Side-chain substitutions in a minibinder against a DUF3127 protein

Target, a DUF3127 domain-containing protein from an unclassified Hymenobacter: MSQHQNKNQFEITGRLHEVLAEQQVSDKFRKREFVLDLGGQYPEHIKFQLVQDKTSLLDSFAVGTEIKVEFNLRGRMFSKEGTTTYFTNLEAWRIKPADPQPQAVAAARQPNAQL

Starting binder, 63 residues: QKNSKSISASMFRKLFKKRIGAKESELSDDEPARYYSIFDYYMDNPSALDDMTIEDLEKLLNQ

Structure prediction before any mutation:
């Protein structure tokens, strides 16, 4: 039942809000960022990244599409001469169409179901 | 044939961190995160290291 062994692995469903331009990080490394809209009364816009061969995962999805994103929560710290900086990234590794839910998100614009 | 033999994951980690450290004075505050995304990819995808050479490592670190 419990899925404790994969503490940095998560999934979330939302609407693809924006796809950013691919970046060449170095000669042999590339990434692409995208923004997911989580919806609800107070929508949150969450930025994810895809790296290397995963940058093509978005090619089959249009902005506005409900998608399911599987991602790793990544964190690093960098210390330089007494100053420490923390970096957090959401690294997507799989993207699928959202499950066909009877009343999940897009089809159920209920006037005030749980607002 | 490639002149360089492949490097181990342990060697990759040591060399990657050493090369980033050598670039320390050139990095802005947010640049280390980009290089750590590269590092995390290879730690999460060990098969991508099967044929990793020093030349490949240098290409990963060059902008």

The site lay mostly on the target's strands, where Val25, Phe29, Phe78 and Phe87 offered nonpolar surface among polar and basic side chains, with Asp27 and Lys28 in an adjoining loop. Binder helix 2 supplied most of the starting contacts, helped by helices 1 and 4. All structures and binding outcomes here were predictions, with no experimental measurements behind them. Each candidate was made from, and compared with, the best design so far, called the incumbent.

The first candidate, A33N in helix 2, was predicted to bind more strongly than the starting design. Ala33 had rested against target Phe87; asparagine kept that contact and added a hydrogen bond to target Asn89. An amide probably suited this border between aromatic and polar surface, although new hydrogen bonds from binder Tyr36, Tyr41 and Asp44 may also have helped. This candidate became the incumbent.

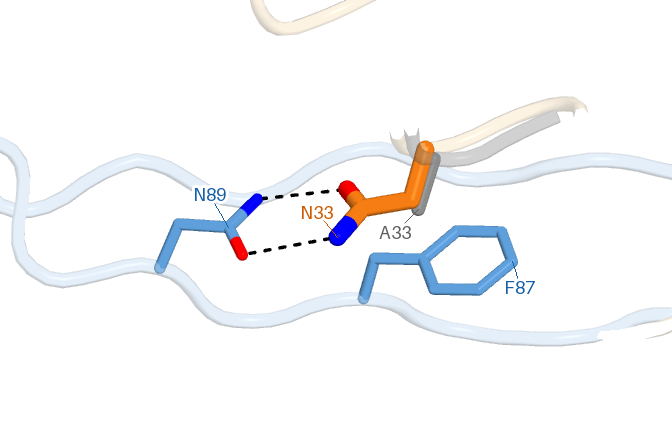
A33N near target Phe87 and Asn89, with the old side chain in gray, the new one in orange and target residues in blue. Throughout, dashed lines are the polar contacts of just the one model drawn; some don't hold up in repeat predictions, and the text doesn't count them.

The I38W variant seemed, in prediction, to bind less strongly than the incumbent. Ile38 in helix 2 had packed against target Phe29, and with tryptophan no reliable complex emerged. The indole may have been too bulky, but no trustworthy contacts were available to confirm that.

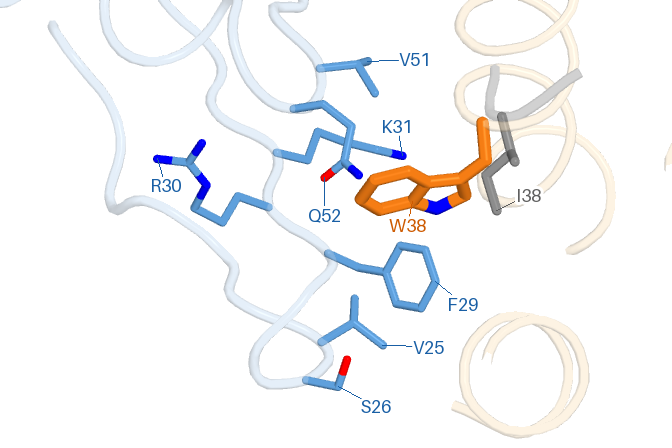
I38W with target Val25, Phe29 and Val51.

The computed effect of D40A on binding was a reduction. Asp40 in helix 2 had lain against target Arg74 and formed a salt bridge with Arg76, despite sitting near the like charge of Glu91. The alanine variant could not be placed with confidence, which suggested that pairing with arginine mattered more than relieving the repulsion.

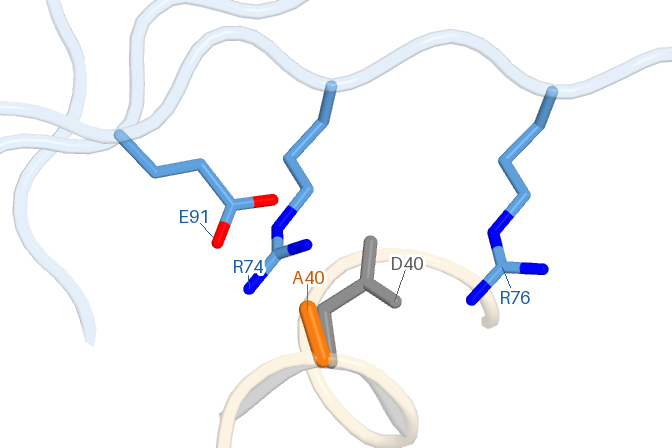
D40A, laid onto the earlier design's pose, with target Arg74, Arg76 and Glu91.

For S37T, also in helix 2, modelled binding was stronger than the incumbent's. Ser37 had hydrogen-bonded to target Gln49, whereas threonine packed against target Phe29, as binder Tyr42 now did too. Binder Asp40 drew away from target Glu91 and Arg74. Threonine's extra methyl group plausibly suited the aromatic neighbour, and the substitution was kept.

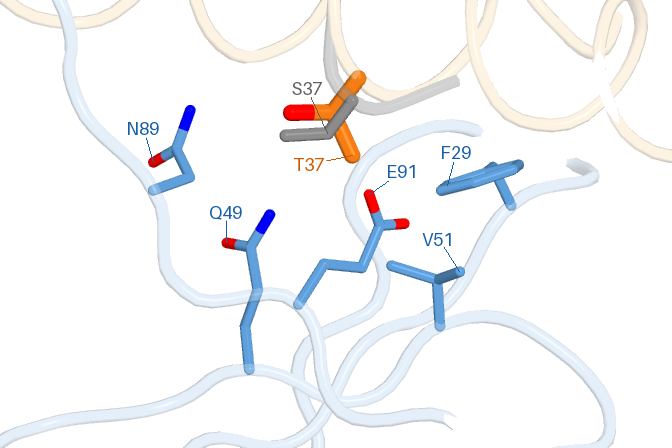
S37T with target Phe29 and Gln49.

N33M+K59R+L60N was predicted to bind far less strongly, and the binder took a different pose. Position 33 left target Phe87 and Asn89 for Phe29, Lys31, Gln49 and Val51. In helix 4, Lys59 and Leu60 had held the target's Ser26 to Phe29 stretch; their replacements instead hydrogen-bonded to the backbone of target Ser79. Both original attachments were gone, and no single substitution could be blamed.

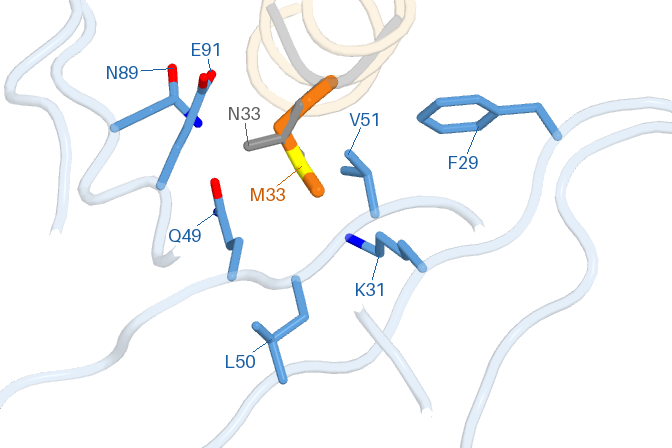
N33M, with the old binder laid onto the new pose, near target Phe29, Lys31, Gln49 and Val51.

P32I in helix 2 reduced predicted binding. Isoleucine lay on target Phe78 and Phe87 just as proline had. Binder Asp29 gained contact with target Phe87, while the backbone of binder Ser25 lost a hydrogen bond to target Lys80. That loss may have mattered, but the contacts offered no clear explanation.

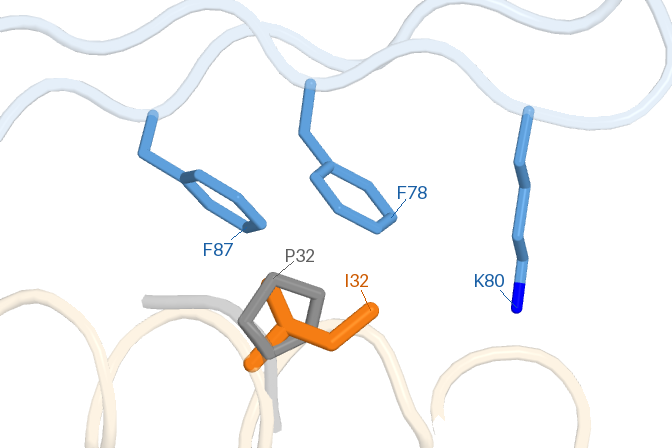
P32I with target Phe78, Lys80 and Phe87.

With E24A in helix 1, computed binding was far weaker than the incumbent's. Glu24 had packed against target Phe78, and the alanine variant yielded no dependable pose. The longer side chain perhaps helped seat this edge of the interface, and its charge may have suited the basic surroundings.

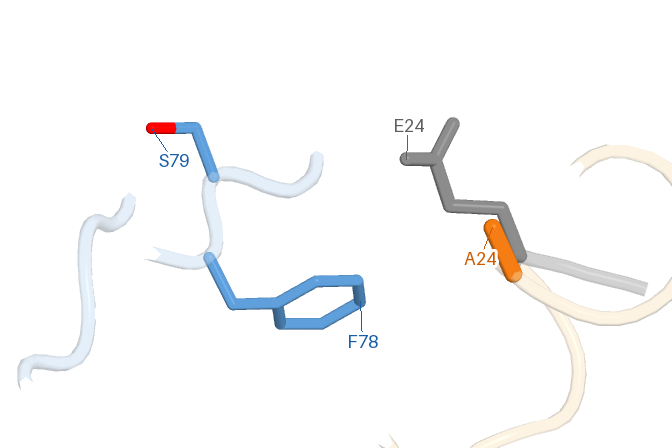
E24A, laid onto the earlier design's pose, with target Phe78 and Ser79.

The P32I+R34L+M52F variant appeared in the model to bind more strongly. Ile32 reached target Lys80 as well as Phe78 and Phe87. Leu34 kept Arg34's contact with target Val25 and added Lys31, while removing a positive charge near that lysine. In a binder loop, Met52 had made no lasting contact, but Phe52 lay against target Lys28. Binder Tyr42 gained a hydrogen bond to the backbone of target Lys28, and binder Thr37 left target Phe29.

Nonpolar groups can pack along a lysine's hydrocarbon stem, which may explain the gain. Since P32I alone had lowered predicted binding, the benefit presumably came from its partners or from the combination. All three were carried forward.

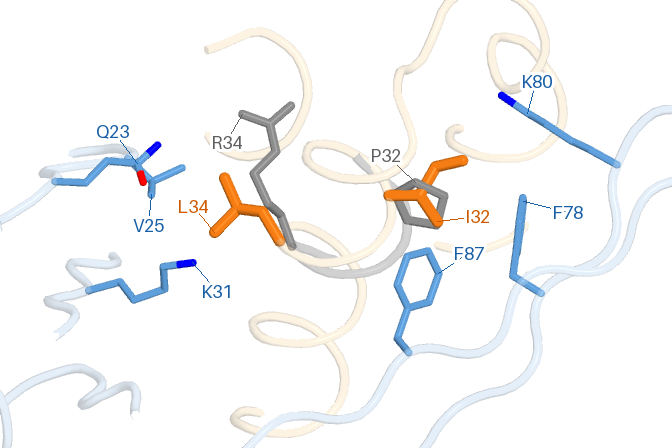
P32I and R34L with target Val25, Lys31, Phe78, Lys80 and Phe87.

L34N brought a large reduction in predicted binding. Asparagine still touched target Val25 and exchanged leucine's packing on Lys31 for a hydrogen bond. Farther away, binder Tyr42 lost its hydrogen bond to target Lys28, and binder Asp51 lost the salt bridge it made with that lysine in the incumbent. The new polar contact seemed a poor substitute for nonpolar packing.

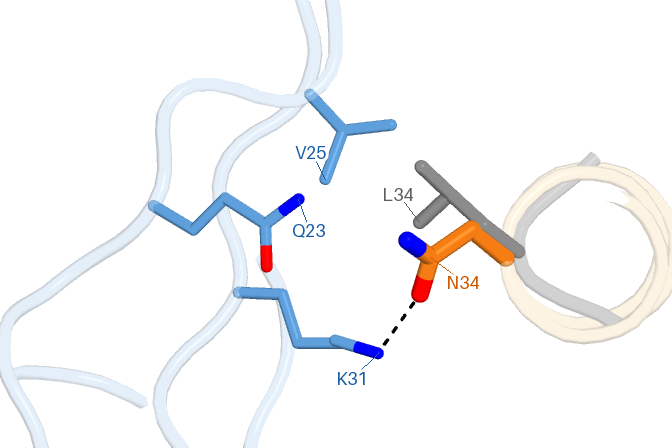
L34N with target Val25 and Lys31.

Binding of the D56V variant was modelled as weaker than the incumbent's. Asp56 in helix 4 had packed on target Lys28 and formed a salt bridge with it, though close to the like charge of Asp27. The binder adopted another pose, with valine against target Phe78 and Lys80. The charge pair may have helped fix the binder's orientation.

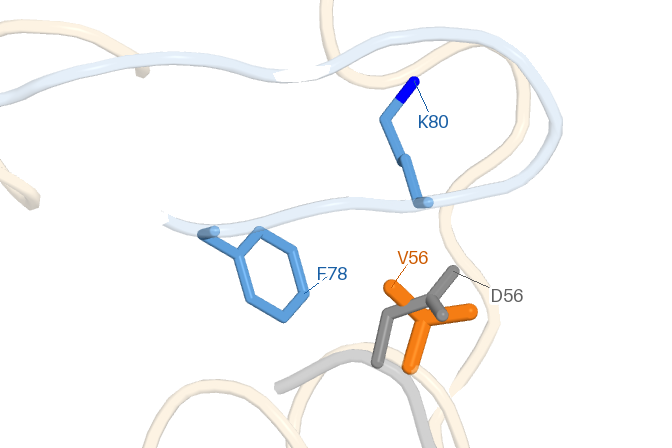
D56V, with the old binder laid onto the new pose, near target Phe78 and Lys80.

I38L+F52M+K59H was expected to bind far less strongly. Leu38 retained the contact with target Phe29, and His59, like the lysine before it, only grazed the target around Ser26. Returning to Met52 removed the packing on target Lys28, and binder Asp51 lost its salt bridge and backbone hydrogen bond to that residue. A loosened hold on Lys28 was a plausible cause, though the substitutions were not separated.

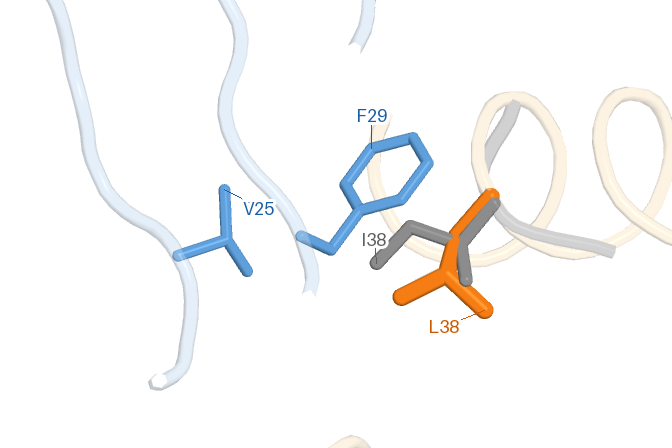
I38L with target Val25 and Phe29.

The predicted effect of D29Y in helix 2 was neutral. Binder Asp29 had touched target Phe87, and tyrosine extended that packing to Thr85, while binder Glu24 and Ile32 lost contact with target Lys80. The gain and losses may have cancelled, and the incumbent stayed.

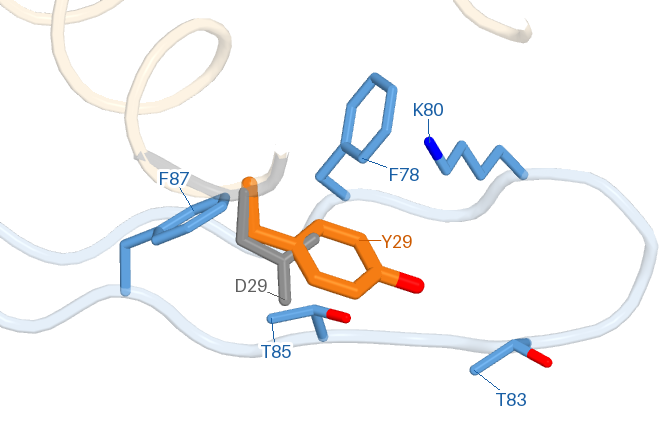
D29Y with target Lys80, Thr85 and Phe87.

For D56G, computed binding was far weaker than the incumbent's. Glycine made no persistent contact, so Asp56's packing and salt bridge with target Lys28 disappeared, as did binder Asp51's salt bridge. As with valine, escaping target Asp27 apparently did not repay losing the carboxylate. Glycine may also have loosened helix 4.

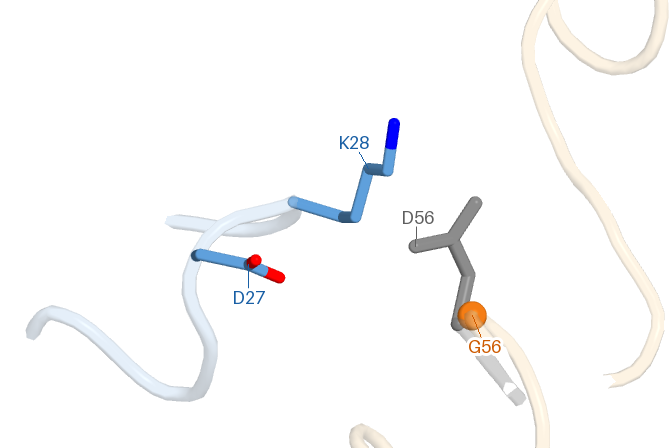
D56G with target Asp27 and Lys28.

The N33D+T37S+L60F variant seemed to bind far less strongly in the model. Asp33 preserved the contacts with target Phe87 and Asn89, and Ser37 hydrogen-bonded to target Gln49, as Thr37 did in this incumbent. Leu60 had packed on target Ser26 and Phe29, whereas Phe60 lay on Val25 and Ser26. Binder Asp51 again lost its salt bridge. These modest shifts did not fully explain so large a drop.

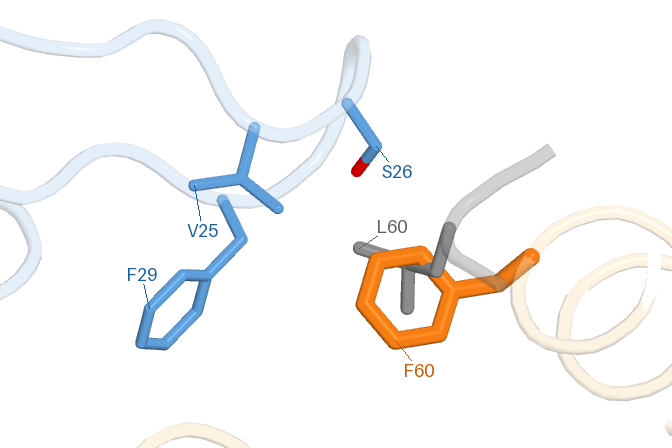
L60F with target Val25, Ser26 and Phe29.

N33S+D56I+K59R sharply reduced predicted binding and left no credible pose. It replaced the amide that had bonded to target Asn89, the carboxylate paired with target Lys28, and a lysine that scarcely reached the target. The result agreed with the other replacements of binder Asp56, without isolating that position.

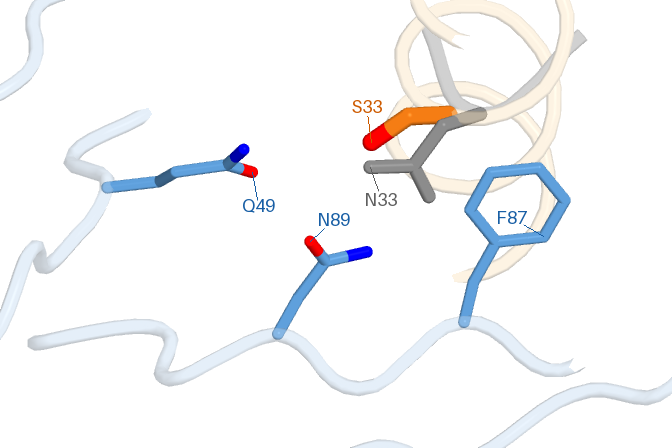
N33S with target Gln49, Phe87 and Asn89.

Modelled binding of I38N+D40T+Q63Y was far weaker than the incumbent's. Asn38 stayed against target Phe29 and added a hydrogen bond to the backbone of Arg30. Thr40 lost the salt bridge with target Arg76, and terminal Tyr63 packed on target Val25, which glutamine had only brushed. Binder Phe12 and Phe16 took up contact with target Phe29 as binder Tyr41 left it, and binder Asp51's salt bridge broke. Losing Asp40 may have contributed, given the D40A result.

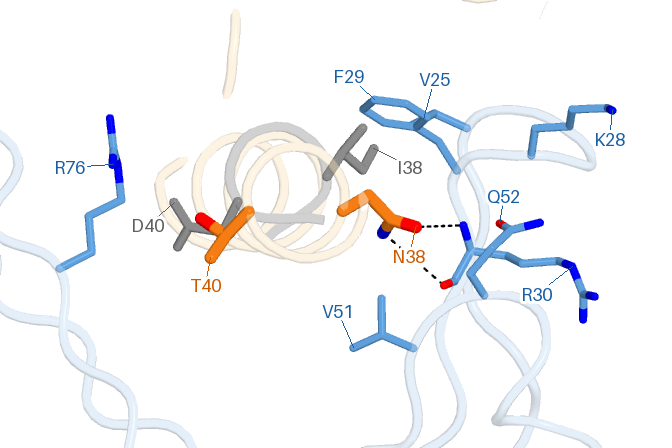
I38N and D40T with target Phe29, Arg30 and Arg76.

The Q63H variant was predicted to bind about as strongly as the incumbent. Histidine turned glutamine's glancing contact with target Val25 into packing and added a hydrogen bond to target Gln23. Contacts from a potentially mobile chain end may have been worth little, and the substitution was not kept.

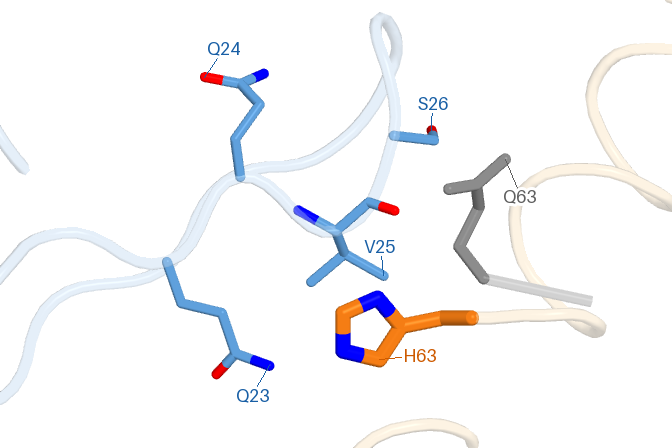
Q63H with target Gln23 and Val25.

The computed effect of D29R+L34D+Y41I was a large reduction in binding. Arg29 kept the contact with target Phe87 and hydrogen-bonded to the backbone of Tyr86. Asp34 remained against target Val25 and Lys31 and formed a salt bridge with the latter. Ile41 touched target Val51, giving up tyrosine's packing on Phe29 and Gln52. Binder Tyr42 and Asp51 lost their hydrogen bond and salt bridge, respectively, to target Lys28. As with L34N, a new polar bond at position 34 accompanied a worse prediction, although here the other substitutions could share the blame.

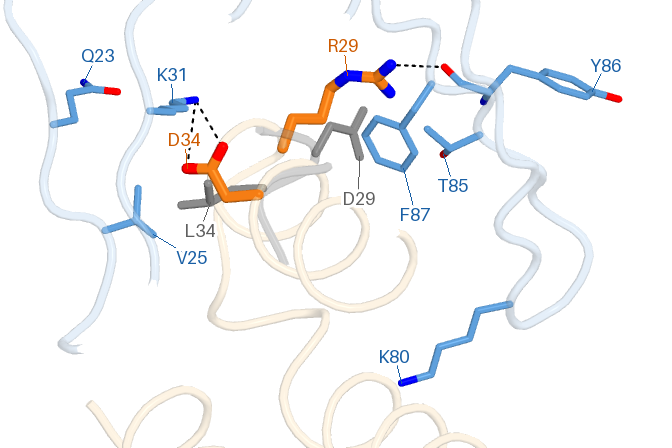
L34D and D29R with target Val25, Lys31, Tyr86 and Phe87.

The best design overall was P32I+A33N+R34L+S37T+M52F, which had a confidently modelled interface and was predicted to bind far more strongly than the start.

Final binder: QKNSKSISASMFRKLFKKRIGAKESELSDDEINLYYTIFDYYMDNPSALDDFTIEDLEKLLNQ

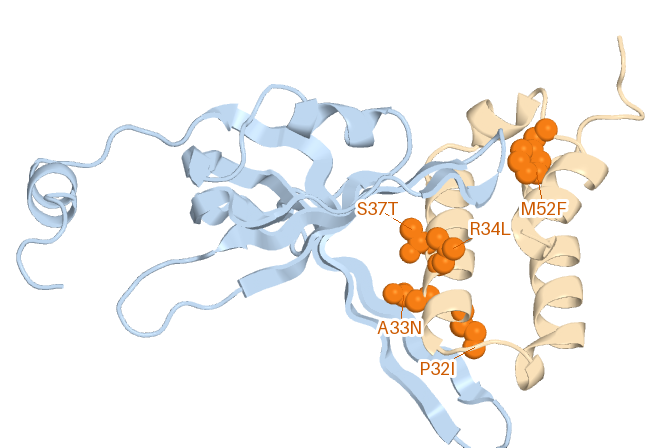
The final complex, with the target in pale blue, the binder in pale orange and side chains that differ from the start as orange spheres.

The predictions favored a binder whose helix 2 covered the target's nonpolar patches: Ile38 and Tyr41 on target Phe29, Leu34 on target Val25 and Lys31, and Ile32 and Tyr36 on target Phe78, with Glu24 alongside from helix 1. Small polar side chains fitted between the patches, Asn33 bonding to target Asn89 and Thr37 to target Gln49. Acidic Asp40 and Asp44 met target Arg76 and Arg74. Target Lys28 was held by binder Asp51, Asp56, Tyr42 and Phe52, with Leu60 on target Ser26 and Phe29 next to it. Support for Ile32 and Phe52 came only from combined substitutions.

The predictions disfavored removing the acids at binder positions 24, 40 and 56, putting tryptophan at 38, or making 34 polar. Loss of the salt bridge between binder Asp51 and target Lys28 repeatedly accompanied large drops, even with substitutions elsewhere. Extra contacts from positions 29 and 63 brought no predicted gain, so the results favored preserving the central packing and charge pairs over extending the rim.